Scientist: The target is the recombinase zinc beta ribbon domain-containing protein from Selenomonas ruminantium.

Target sequence: MVYQCNNKFAGAKKCTTPHLTETEIKKAFVKVVNKLLEGKTDMLENIRLVREQICDTADLEAESRRLMEEMNMLSDRVQKCISENARIAQDQTDYQKRYDELVSRYEATKDRHDEVVRLIKARHAKSERLDGFSQALTAQSESLTKFDAGLWGTLVDFMTVYSKEDISVTFKDGTEIHIS

Starting minibinder: QIHFRFPPYRLNGKSLEFKPNGRLIIFFDEEDDTFYLFLGDDDDEDDAEDYKEEFKEYRKEKKKKQ

Backbone model:
Amino acid sequence: MVYQCNNKFAGAKKCTTPHLTETEIKKAFVKVVNKLLEGKTDMLENIRLVREQICDTADLEAESRRLMEEMNMLSDRVQKCISENARIAQDQTDYQKRYDELVSRYEATKDRHDEVVRLIKARHAKSERLDGFSQALTAQSESLTKFDAGLWGTLVDFMTVYSKEDISVTFKDGTEIHIS
Amino acid sequence: QIHFRFPPYRLNGKSLEFKPNGRLIIFFDEEDDTFYLFLGDDDDEDDAEDYKEEFKEYRKEKKKKQ
Repeated sequence: MVYQCNNKFAGAKKCTTPHLTETEIKKAFVKVVNKLLEGKTDMLENIRLVREQICDTADLEAESRRLMEEMNMLSDRVQKCISENARIAQDQTDYQKRYDELVSRYEATKDRHDEVVRLIKARHAKSERLDGFSQALTAQSESLTKFDAGLWGTLVDFMTVYSKEDISVTFKDGTEIHIS
Repeated sequence: QIHFRFPPYRLNGKSLEFKPNGRLIIFFDEEDDTFYLFLGDDDDEDDAEDYKEEFKEYRKEKKKKQ
């Protein structure tokens, strides 16, 4: 079966490979996946290393706990500052300065804590994406001899064809493999 | 948002940004066993993501017509 390009977005006059056959697409997919599988052991090891070295959150989680403890301490000091002012006659300019200093320090600590939480979430998300791709790659133990629709749906985001001899596949984790 | 660059991680050993001079962007729909082809412009590197969203919407509308 031959598929024509969809010109809805860019117009018909820009179609450069209008006669690419379904058989050619399927053969290219098989080649790309088998190339991915040839490097499977090294690729899985690299993903393991990246997850250990770049996605580790232990130090960030310790910092998050320390910042939370500091916020709790500062919140208590603000409450004590308010209570003492309600009970003891004192200079209101001095009181306001102390109150503002504590609140300012609390807000700075909270901003840092929010940033650390954001970094932890980003590293977990990256680790999950790498793990999903690794699981799919590990599950495919044999080389392909024919097109597998389920495997395409599991691994592939999209394919890009520059010419019949210049094709790349972008996988769901963002990895790109080019064959030429 | 984090870029998809992994310096210690070199699948095929290459930087992966190309400046294409015209290309086809291909998706596959498992439900109808069909490849969908879109014409990408070499001047618009967002074409793949734009077509990806358009393809998702197309699949949603197709399911509603069942």

Every structure and binding effect here is computed, not measured.

The first mutant changes the binder by L11I, N12H and G22V. Loop residues Leu11 and Asn12 have no stable target contact, and Gly22 in the first strand grazes target Tyr162. True or false: these mutations weaken binding.

Colleague: True, predicted binding weakens. No new residue settles against the target, the binder shifts, and its Lys52 stops packing against target Asp157. Valine may restrict a backbone that needs glycine's flexibility.

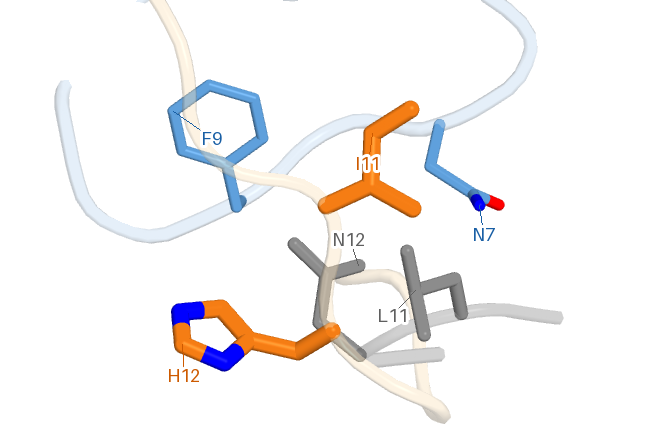
L11I and N12H near target Asn7 and Phe9, with the parent overlaid on the new pose, old side chains gray, new ones orange and target residues blue. The close-ups each come from a single predicted structure, whose polar contacts are dashed; the description keeps to bonds found in a majority of the models.

Scientist: Binder Phe35, in the second strand, touches target Glu22, Ile25, Lys26, Phe147 and Trp152. In the binder's helix, Ala48 meets target Phe158, while Glu54 has no partner. Do F35P, A48G and E54R improve complementarity?

Colleague: No, predicted binding worsens greatly, and no reliable pose emerges. Proline probably empties a hydrophobic patch and disrupts the strand, while glycine may loosen the helix.

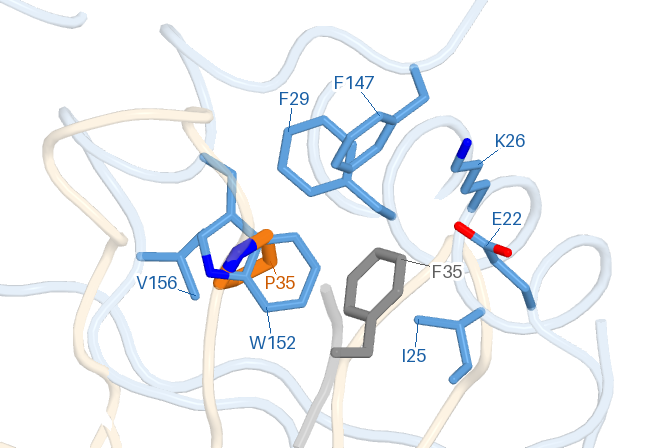
F35P overlaid on the parent's pose, near target Ile25, Phe147 and Trp152.

Scientist: In the binder's loops, Phe4 has no lasting target contact and Phe18 brushes target Tyr162. Its helical Lys52 forms a salt bridge with target Asp157. Should we consider F4N, F18Q and K52D a downgrade?

Colleague: Yes, a large predicted downgrade, leaving the binder's placement uncertain. Aspartate would face a like charge, and losing the phenylalanines may destabilize the fold.

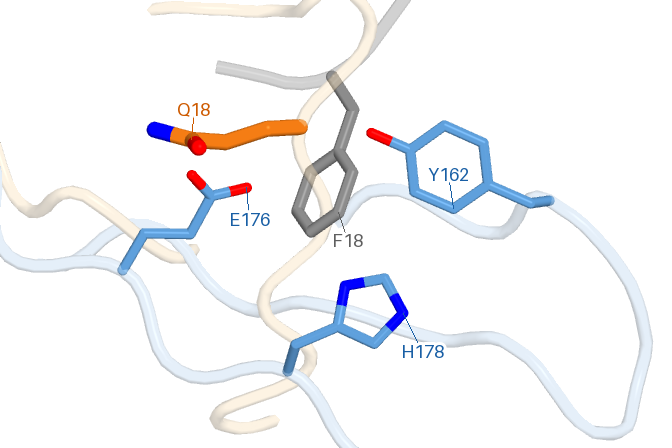
F18Q overlaid on the parent's pose, near target Tyr162, Glu176 and His178.

Scientist: Binder loop residues Leu16 and Glu17 lack steady target contacts, while strand residue Arg23 lies against target Thr160 and Tyr162. Is L16V with E17P and R23K an upgrade?

Colleague: Yes, it's a predicted upgrade and becomes the parent. The pose shifts: Val16 forms a backbone hydrogen bond with target Leu20, Pro17 meets target Tyr3 and His19, and Lys23 keeps arginine's partners. Binder Leu11 and Leu24 also reach target Ile25 and Leu20, respectively. Valine and proline may favor an extended loop suited to backbone pairing, though no mutation is isolated.

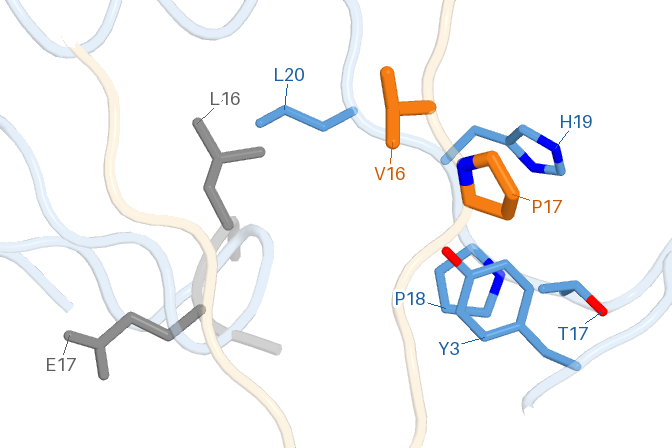
E17P and L16V near target Tyr3, His19 and Leu20, with the old binder overlaid on the new pose.

Scientist: Binder Val16 has that backbone bond, and loop residue Pro20 touches target Val2 and Tyr3. In the first strand, Ile26 contacts target Ile25 and Met159, pairing backbones with the latter. Tell me whether V16I, P20V and I26D affect binding.

Colleague: They seem to: predicted binding weakens sharply, with no dependable pose. A likely cause is aspartate bringing charge into a hydrophobic site.

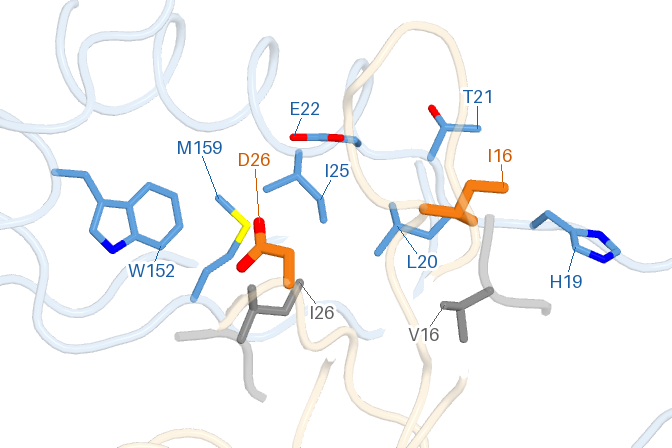
V16I and I26D overlaid on the parent's pose, near target Leu20, Ile25 and Met159.

Scientist: Binder Pro17 rests on target Tyr3 and His19, and Pro20 on target Val2 and Tyr3. Binder Leu24 touches target Leu20 and pairs backbones with target Val161. True or false: P17Q, P20K and L24I weaken binding.

Colleague: False, predicted binding barely shifts. Gln17 adds a backbone bond to target Tyr3 and contact with target Thr17. Lys20 disengages, and Ile24 keeps only its backbone bond. Gains and losses may cancel, and the parent stays.

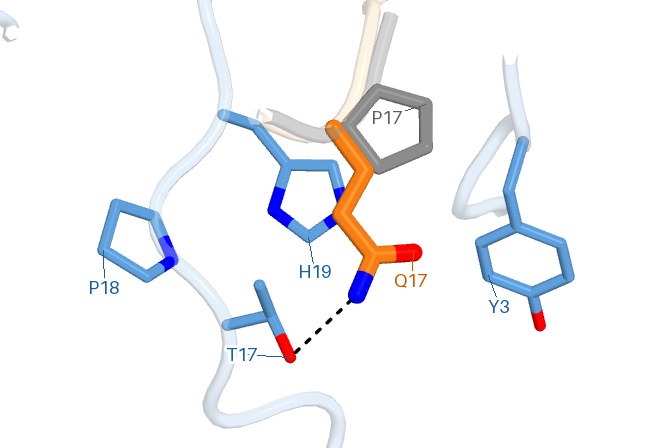
P17Q near target Tyr3, Thr17 and His19.

Scientist: Binder loop residue His3 has no stable partner, and Pro17 still touches target Tyr3 and His19. Do H3Y and P17V improve the fit?

Colleague: No, modelled binding is essentially unchanged. The new tyrosine stays unengaged. Val17 bonds to target Tyr3's backbone and adds target Gln4, Cys5 and Thr17 as neighbors. Binder Val16 and Phe18 gain contacts while Leu11, Ser15 and Leu24 lose some, suggesting a redistribution without benefit.

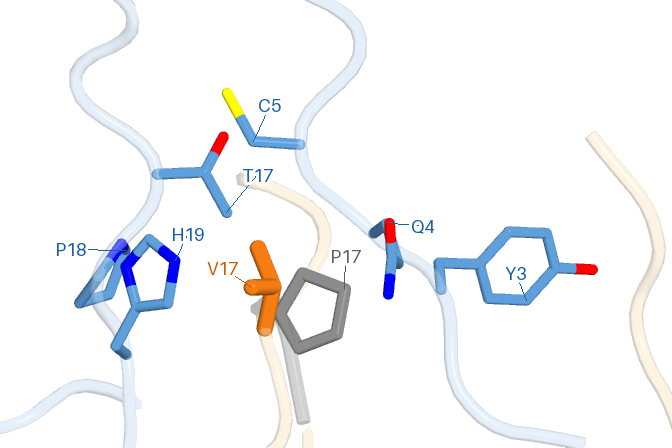
P17V near target Tyr3, Gln4, Cys5 and His19.

Scientist: In the binder's loops, Pro20 meets target Val2 and Tyr3, and Asp42 meets target Tyr162. Binder Lys52 has its salt bridge to target Asp157. Would P20R, D42L and K52Y count as a downgrade?

Colleague: No, a lateral move in the prediction. Arg20 loses proline's contacts, while Leu42 keeps aspartate's. Tyr52 hydrogen-bonds to target Asp157 and Lys172 and leans on target Phe158, perhaps compensating for the salt bridge.

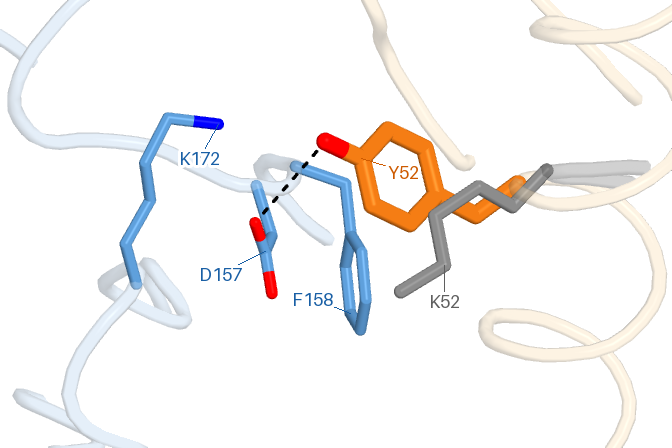
K52Y near target Asp157, Phe158 and Lys172.

Scientist: Binder Phe28, in the first strand, touches target Phe147, Ala149 and Trp152. Binder Phe35 shares both aromatic partners and reaches the target helix around Ile25. Is F28V with F35A an upgrade?

Colleague: No, it's a severe predicted downgrade, without a trustworthy pose. The smaller side chains probably cannot cover this aromatic patch, although their separate effects are unknown.

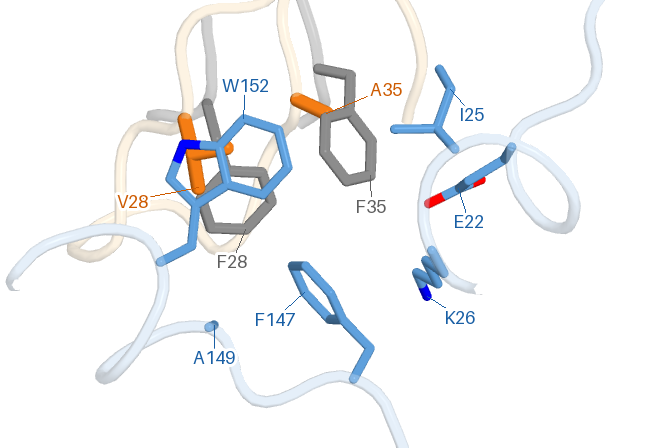
F35A and F28V overlaid on the parent's pose, near target Ile25, Phe147 and Trp152.

Scientist: Binder Phe18 now bonds to target Pro18's backbone and touches target Pro18, His19, Leu20, Val161, Ser163 and Lys164. Leu37, in the binder's second strand, skims target Leu20. Tell me whether F18I and L37V affect binding.

Colleague: They seem to: predicted binding improves, making this the parent. Ile18 keeps the backbone bond but packs against only target Leu20 and Ser163, and Val37 has no steady partner. Binder Leu24 gains packing against target Val161, while Leu11 leaves target Ile25. Smaller side chains may let the strand settle better, but the contacts don't clearly explain the gain.

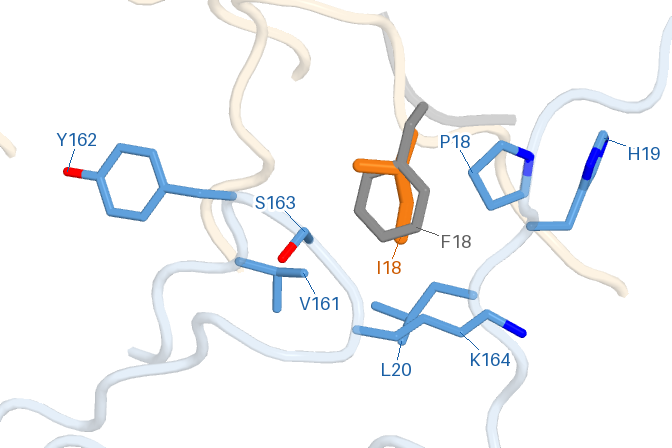
F18I near target Pro18, Leu20 and Ser163.

Scientist: In the binder's helix, Ala48 touches target Phe158 and Lys65 has no lasting contact. True or false: A48E and K65Q weaken binding.

Colleague: False, computed binding hardly moves. Glu48 still meets target Phe158, and Gln65 remains free. Position 48 may be exposed enough to keep a charged tip in water.

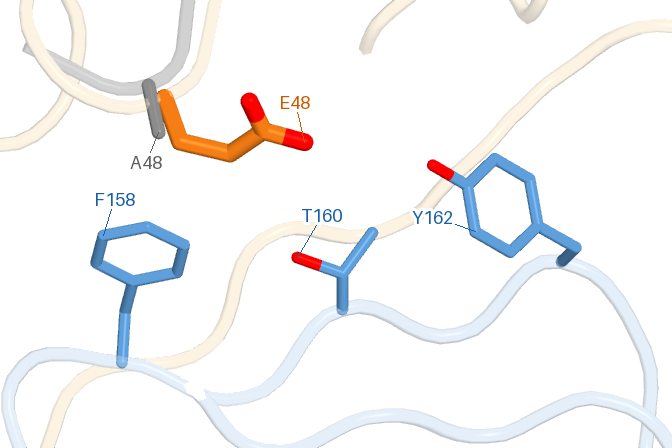
A48E near target Phe158, Thr160 and Tyr162.

Scientist: In this parent, neither Pro20 nor its loop neighbor Asn21 steadily contacts the target. Should P20Y with N21R be considered a downgrade?

Colleague: Yes, a predicted downgrade. Tyr20 only grazes target Cys15 and Thr16, and Arg21 brushes target Lys13, Lys14 and Cys15. Losing proline may loosen the loop, and the lysines may repel arginine.

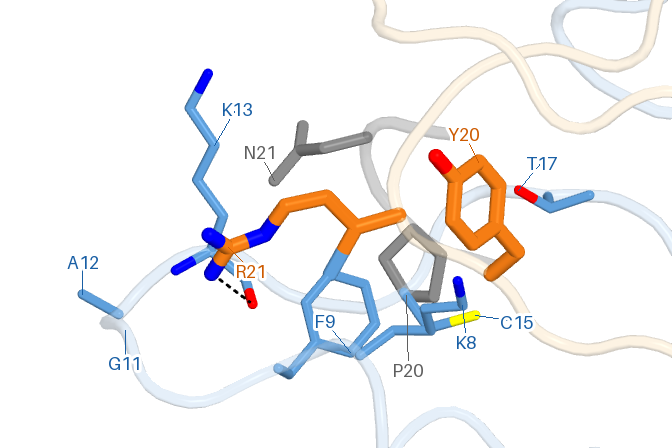
P20Y and N21R near target Lys13 and Cys15, with the parent overlaid on the new pose.

Scientist: Binder loop residue Arg10 has no stable partner, strand residue Ile25 lies against target Phe158 and Thr160, and Ala48 shares that phenylalanine. Is R10L with I25Y and A48E an upgrade?

Colleague: No, it's a predicted downgrade. Leu10 stays unengaged, and Tyr25 and Glu48 keep the same partners, but binder Leu24 loses its packing against target Val161. Since A48E appears tolerated alongside K65Q, suspicion falls on R10L or on tyrosine's bulk displacing the strand.

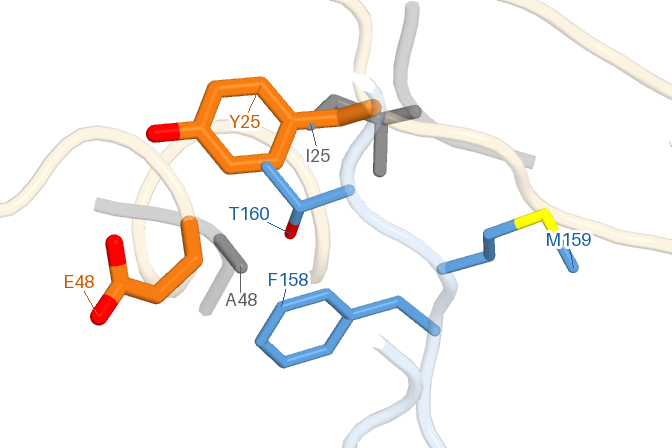
I25Y and A48E near target Phe158, Met159 and Thr160.

Scientist: Binder Ile26 touches target Ile25 and Met159, Phe28 covers target Phe147, Ala149 and Trp152, and Ala48 meets target Phe158. Tell me whether I26V, F28M and A48E affect binding.

Colleague: They don't appear to in the prediction. All three keep their partners, and Val26 retains the backbone bond to target Met159. Valine and methionine probably preserve enough hydrophobic coverage.

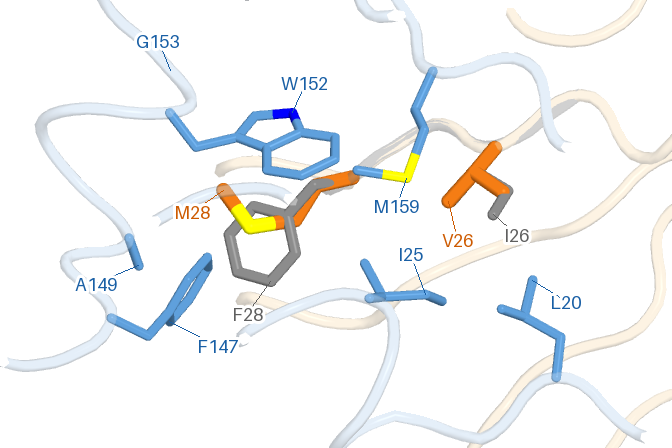
I26V and F28M near target Ile25, Phe147, Trp152 and Met159.

Scientist: Binder Leu24 touches target Leu20 and Val161, pairing backbones with the latter. Binder Phe35 sits among target Glu22, Ile25, Lys26, Phe147 and Trp152, while binder loop residue Asp43 is unengaged. Do L24N, F35Y and D43N improve complementarity?

Colleague: No, predicted binding is far worse, and the binder cannot be placed reliably. Asparagine at 24 and a hydroxyl at 35 could each bury polar atoms without partners.

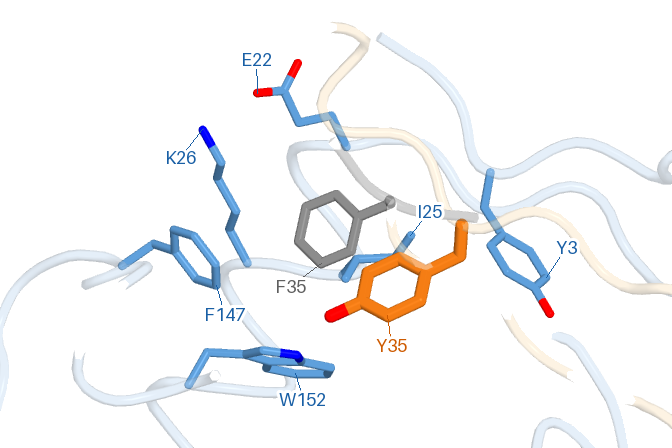
F35Y near target Glu22, Ile25, Phe147 and Trp152.

Scientist: Which design comes out best overall?

Colleague: The one carrying L16V, E17P, F18I, R23K and L37V, which is predicted to bind far better than the start, in a confidently modelled pose.

Final sequence: QIHFRFPPYRLNGKSVPIKPNGKLIIFFDEEDDTFYVFLGDDDDEDDAEDYKEEFKEYRKEKKKKQ

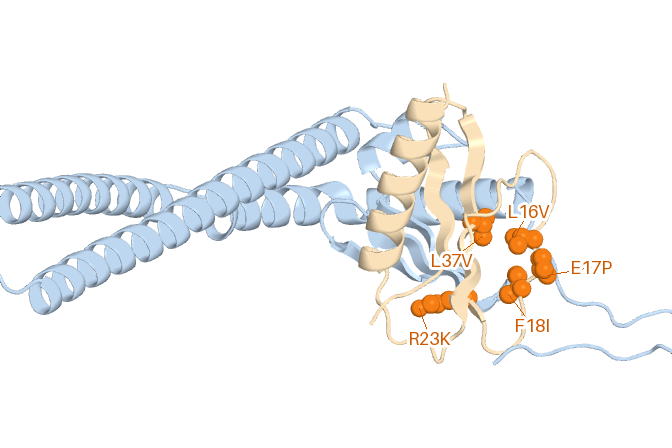
The final complex, with the target pale blue, the binder pale orange and side chains that differ from the start as orange spheres.

Scientist: What does this target want from a binder?

Colleague: The predictions favor backbone pairing supported by hydrophobic packing. Binder positions 24 and 26 pair with target Val161 and Met159, suiting leucine at 24 and isoleucine or valine at 26. A Val16, Pro17, Ile18 loop adds pairing with target Leu20 and Pro18. The patch around target Phe147 and Trp152 favors phenylalanine at binder position 35 and phenylalanine or methionine at 28. Binder Ile25 fits against target Phe158, and target Asp157 suits lysine or tyrosine at binder position 52.

Although the mutations come in groups, the predictions argue against polar residues at binder positions 24, 26 and 35, shrinking 28 and 35 together, and an acid at 52. More tentatively, they disfavor extra bulk at 22 or 25 and positive charge at 21.